The site on ThiS, a thiamine biosynthesis protein from Planctomycetota, poses a mixed chemical problem: its strands display nonpolar side chains beside exposed backbone groups and charges of both signs. A binder has to cover the greasy surface while accommodating its polar neighbours. None of the binders described here has been made or tested, and all structures and outcomes are computed.

Target sequence: MKIRVVVTGRNYHTASPLPEAIDLEPSQGVDDALAVLASHLPEDQSFPASCLLVVSGQHLGTISEHRSCELRDGDELALIAPVAGGC

Starting minibinder, 93 residues: DAAFFNSSRIRRNIKNSVRSMLAKGKLRDVLMFILFNLERMLRAAKEPDPEIERLAKKVDKLLDNLSPSDRKKVEKIVQDFFKELDKFARENQ

The binder's second helix runs along target residues Ser56 to His59, its third covers the nonpolar strands, and its first and fourth reach charged residues on either side. Each trial alters the baseline, meaning the best design so far.

The first trial, D64A, leaves predicted binding essentially where it was. Binder Asp64, in the fourth helix, forms a salt bridge with target Arg10, whereas alanine makes no lasting contact. The bridge appears dispensable, and the starting design remains the baseline.

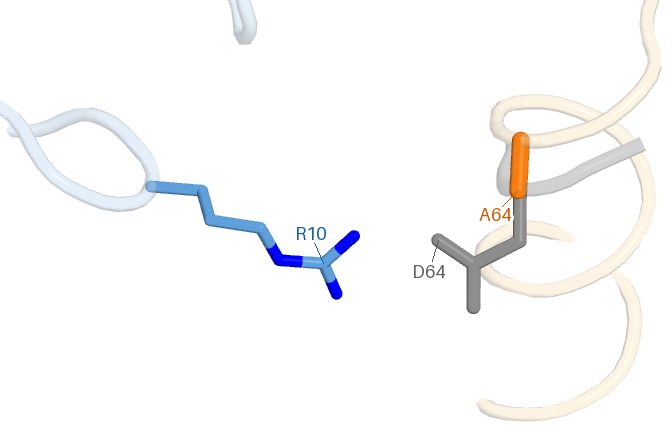
D64A beside target Arg10, with the old side chain gray, the new one orange and the target blue. Only one of the repeated predictions is pictured each time, with dashes for its possible hydrogen bonds; the description keeps to bonds found in a majority of the models.

Compared with the baseline, the binder carrying S17Q/D29E shows a large loss of predicted affinity. Binder Ser17 hydrogen-bonds to the backbone of target Gly57 and His59, and binder Asp29 rests against target Leu52. The variant cannot be placed reliably on the target. Both substitutions lengthen a side chain and may crowd a close fit, but their effects cannot be separated.

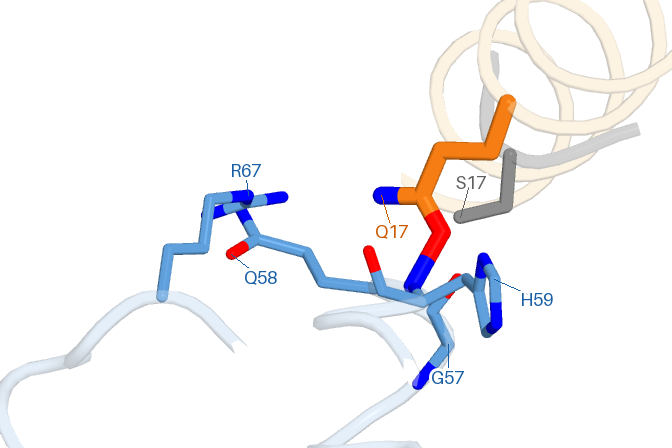
S17Q with target Gly57, Gln58, His59 and Arg67.

Given R40Q, binding is expected to improve. Binder Arg40, in the third helix, forms a salt bridge with target Glu76 but also lies near the positive target Arg4. Neutral glutamine only grazes target Val6 and Glu76. Relief from repulsion plausibly outweighs the lost bridge, and R40Q enters the baseline.

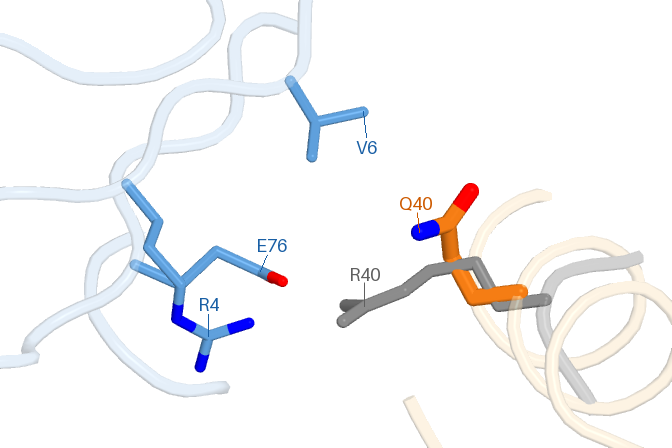
R40Q with target Arg4, Val6 and Glu76.

R28E/F36Y moves predicted binding neither up nor down. Binder Glu28 settles against target Val83, which arginine only brushed. Binder Tyr36 keeps the phenylalanine's contacts with target Val6, Thr8, Ala78 and Ile80 and adds a hydrogen bond to target Glu76. Such a bond may merely repay the cost of displacing water. Neither substitution is kept.

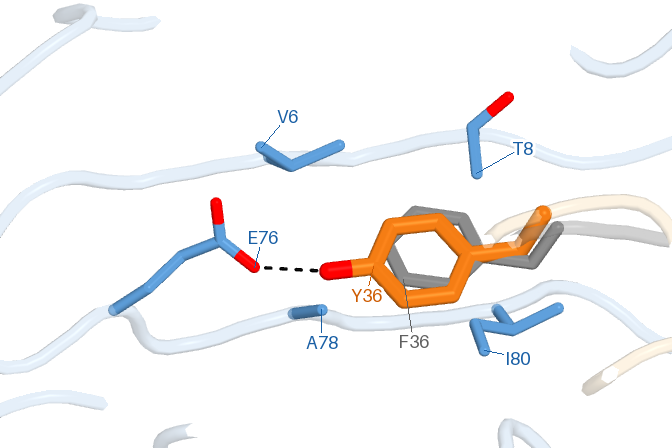
F36Y with target Val6, Thr8, Glu76, Ala78 and Ile80.

Relative to the baseline, the I10F binder loses predicted affinity. In the second helix, Ile10 lies against target Ser56, and phenylalanine reaches target Gly57 as well. However, binder Phe4 trades its contact with target Ser56 for one with target Arg4, suggesting that the added bulk displaces a neighbour.

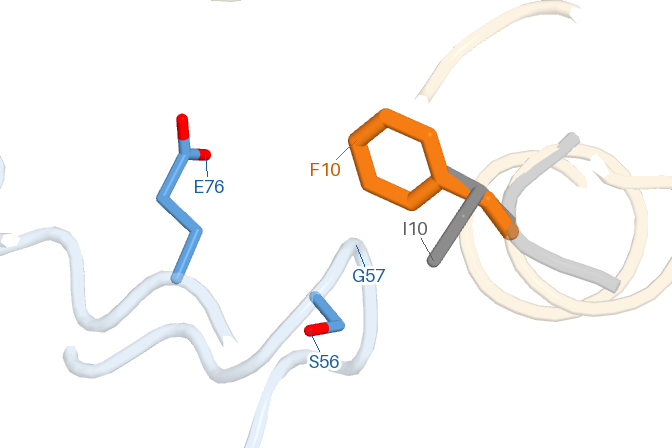
I10F with target Ser56, Gly57 and Glu76.

With R9N/M21Q, weaker binding is expected. Binder Asn9 removes a positive charge near target Arg72 and makes no stable contact, while binder Gln21 lies against target His59 as methionine did. A polar amide may cover that ring less favorably, although this trial alone cannot assign the loss.

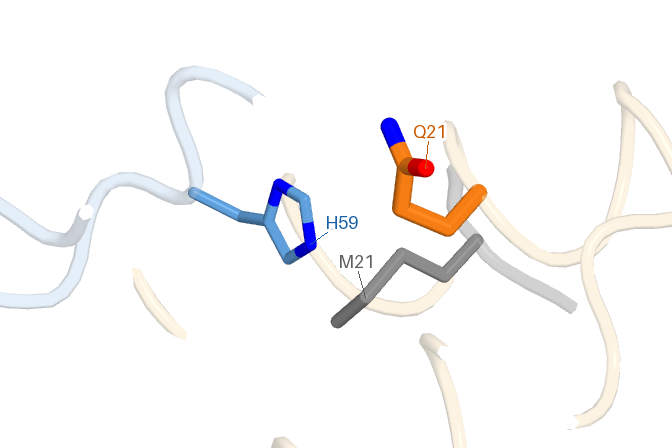
M21Q with target His59.

I10T/F36M pushes predicted binding downward. Binder Thr10 scarcely reaches target Ser56, and binder Met36 retains target Thr8, Ala78 and Ile80 but loses Val6. Both substitutions thin the local packing, so either could be responsible.

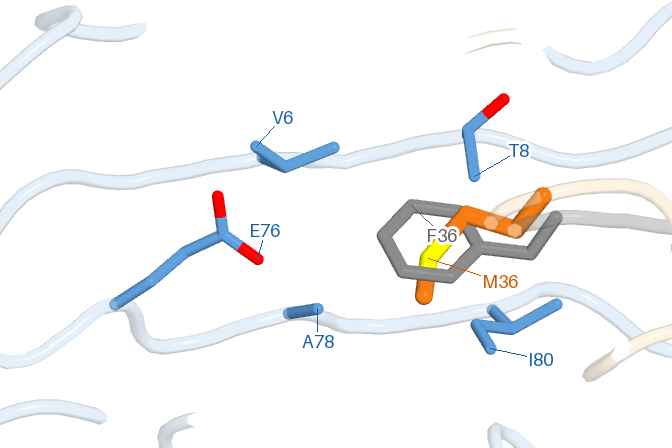
F36M with target Val6, Thr8, Glu76, Ala78 and Ile80.

Against the baseline, K26M shows no real change in computed affinity. Lys26, in a binder loop, has no persistent target contact, and methionine only skims target His59. A backbone hydrogen bond between binder Ile14 and target Gly57 also disappears. The baseline keeps its lysine.

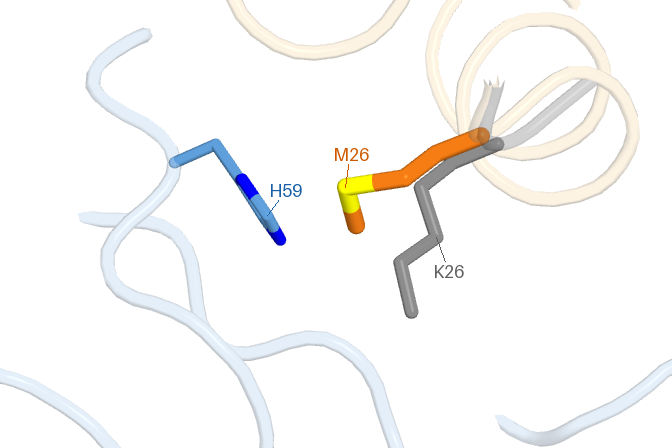
K26M with target His59.

Given F4Y/D60E, expected binding is about the same. In the first helix, Tyr4 preserves the contacts with target Ser56 and Glu76 and adds a hydrogen bond to the backbone of target Gly57. In the fourth, Glu60 loses the salt bridge that aspartate made with target Arg10. The effects may cancel or both be small, and the pair is set aside.

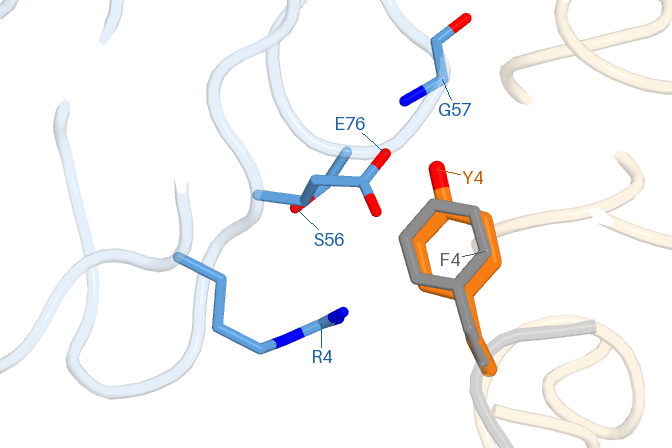
F4Y with target Arg4, Ser56, Gly57 and Glu76.

D29S does little to predicted binding and is not retained. In the binder's third helix, serine rests on target Leu52 just as aspartate does, so this contact does not seem to need a negative charge.

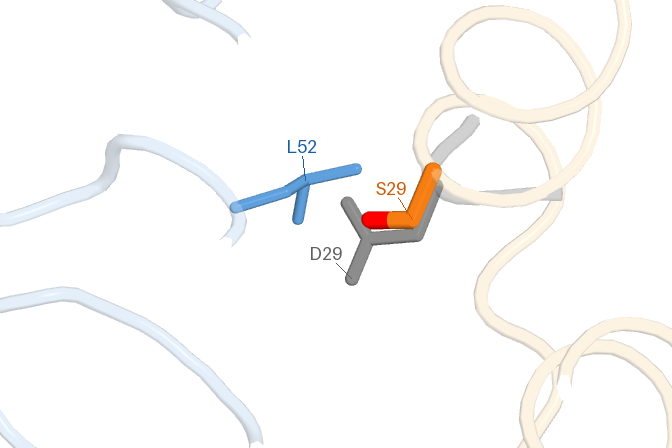
D29S with target Leu52.

Compared with the baseline, N13T/M32Y brings a large drop in predicted affinity. Binder Asn13 hydrogen-bonds to the backbone of target Ser56 and lies along Gly57 and Gln58, while binder Met32 fits against target Leu52, Ile80, Pro82 and Val83. No dependable bound arrangement emerges for the variant. Threonine might miss the hydrogen bond, tyrosine might be too bulky, or both.

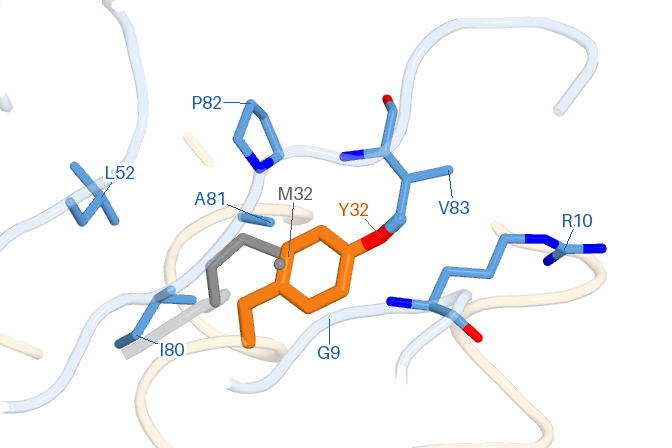
M32Y with target Leu52, Ile80, Pro82, Val83 and nearby residues.

With M32I/D60P, stronger binding is expected. Binder Ile32 keeps target Leu52 and Pro82 but gives up Ile80 and Val83. Binder Pro60 loses the salt bridge to target Arg10, and binder Leu35, Leu63 and Asp64 release that arginine too. These losses do not explain the gain, though proline may reshape the fourth helix. Both substitutions join R40Q in the baseline.

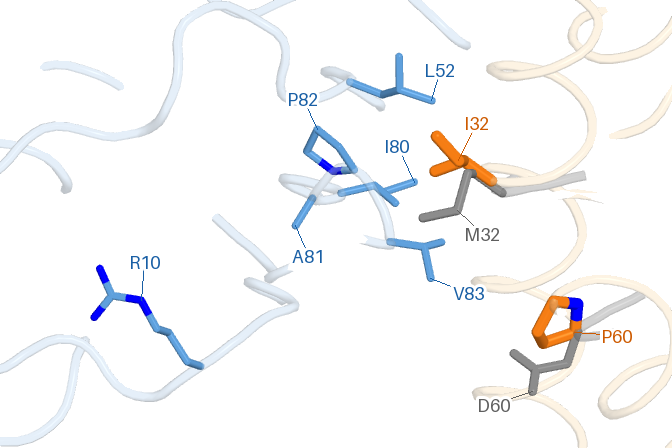
M32I/D60P with target Arg10, Leu52 and Ile80 through Val83.

F33I sends predicted binding downward. Phe33, in the third helix, covers target Val54. Isoleucine contacts target Leu52 instead, and binder Asp29 loses its own contact there. The shorter, branched side chain probably cannot fill the space that the ring occupies.

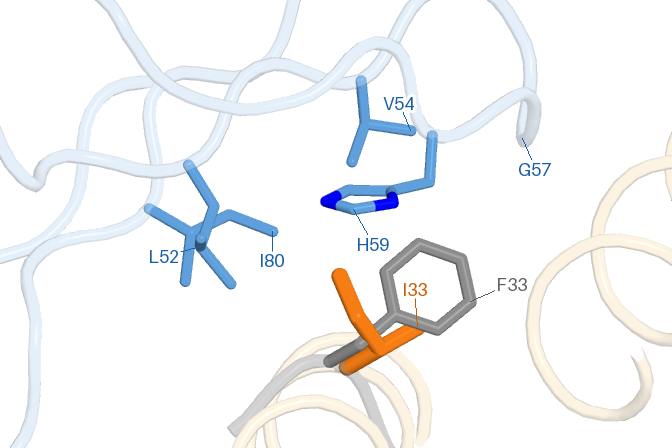
F33I with target Leu52, Val54, Gly57, His59 and Ile80.

Next to the baseline, the binder with R9N alone has much the same predicted affinity. Removing the charge near target Arg72 brings no evident benefit, so binder Arg9 stays. This points to M21Q as the likelier cause of the loss with R9N/M21Q, although the baseline has since changed.

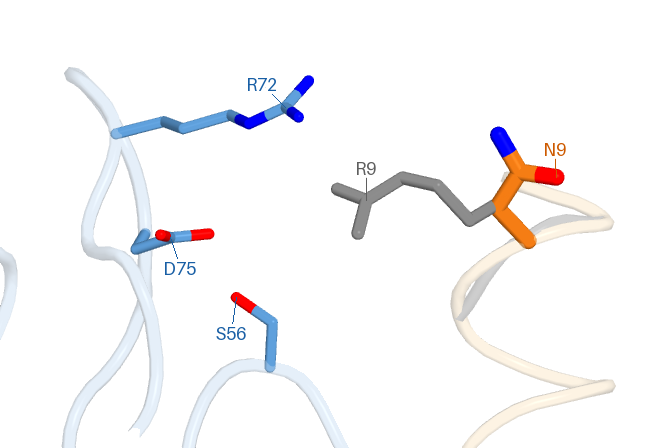
R9N with target Ser56, Arg72 and Asp75.

Given K26M on the current baseline, expected binding is again unaltered. The binder's loop methionine still makes only glancing contact with target His59, apparently too little to matter, and it is not adopted.

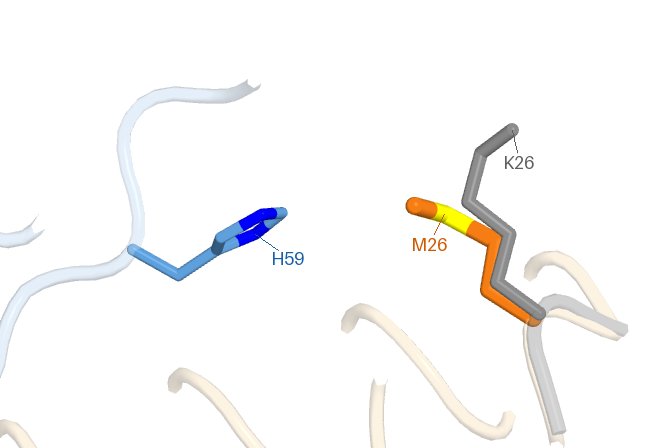
K26M near target His59.

L35Q leaves predicted binding level and is not carried forward. Binder Leu35 no longer has a regular target contact in this baseline, and glutamine gains none, which fits the indifference to polarity here.

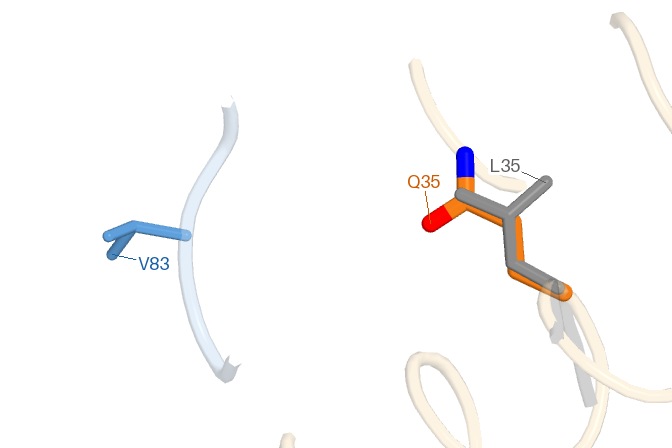
L35Q with target Val83.

Compared with the baseline, D1S/I32M shows no appreciable shift in modelled affinity. The binder's first residue has no settled contact in either form, and binder Met32 touches target Leu52 and Pro82 as isoleucine does. Restoring methionine without apparent cost hints that D60P mattered more in the earlier gain, though proline is never tried alone. The baseline stands.

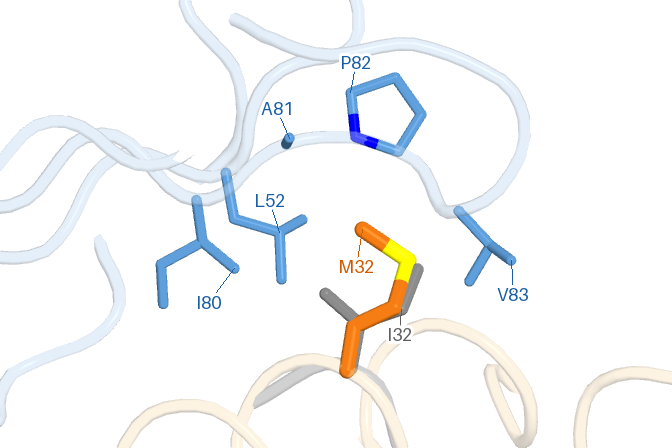
I32M with target Leu52 and Ile80 through Val83.

With F33D, binding is expected to be far weaker. The binder ring that covers target Val54 gives way to a short, charged side chain, and the complex can no longer be modelled with confidence. Burying a carboxylate against nonpolar surface is costly, which may be why aspartate fares worse than isoleucine.

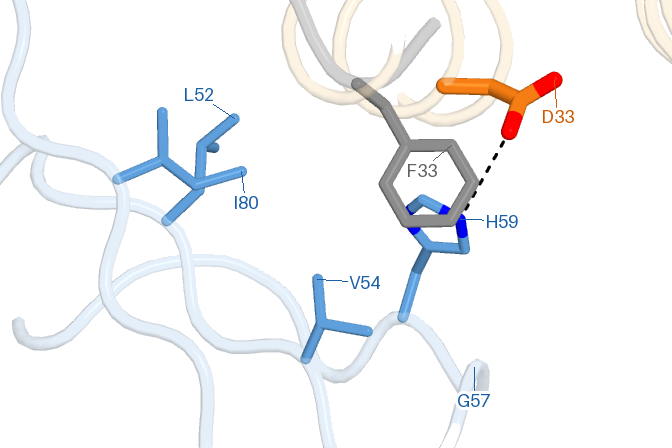
F33D with target Leu52, Val54, Gly57, His59 and Ile80.

F4M hardly moves predicted binding and is left out. Binder Met4 keeps contact with target Glu76 but loses Ser56, while binder Asp1 gains a salt bridge to target Arg4. An aromatic ring seems optional at this position.

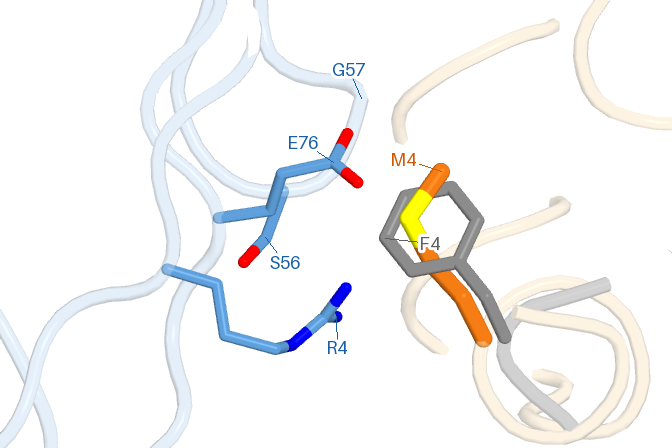
F4M with target Arg4, Ser56, Gly57 and Glu76.

The best design overall carries M32I/R40Q/D60P, has a confidently modelled interface, and is predicted to bind better than the start.

Final sequence: DAAFFNSSRIRRNIKNSVRSMLAKGKLRDVLIFILFNLEQMLRAAKEPDPEIERLAKKVPKLLDNLSPSDRKKVEKIVQDFFKELDKFARENQ

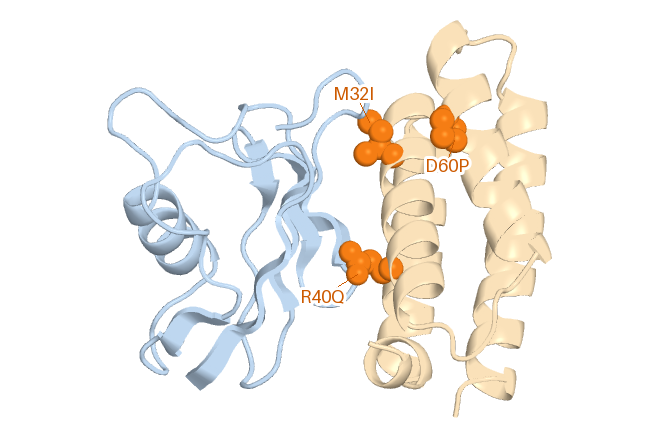
The final complex, with the target pale blue, the binder pale orange and the side chains changed by M32I/R40Q/D60P as orange spheres.

For this target, the predictions favor a nonpolar face on the binder's third helix: phenylalanine at position 33 over target Val54, isoleucine or methionine at 32 against target Leu52 and Pro82, and probably an aromatic ring at 36 across target Val6, Thr8, Ala78 and Ile80. On the second helix, they favor keeping Ile10 beside target Ser56, Met21 against target His59, and the small polar Asn13 and Ser17 that bond to the target backbone. The evidence for binder positions 13, 17, 21 and 36 comes only from paired substitutions.

Around this core, the predictions favor neutral glutamine over arginine at binder position 40, near target Arg4, and accommodate proline at 60, with no need for salt bridges to target Arg10. Binder positions 4, 9, 26 and 35 tolerate the changes tried, and 29 accepts serine. The changes to avoid are a smaller or charged residue at binder position 33, a bulky ring at 10 and, less certainly, larger side chains at 17, 29 or 32.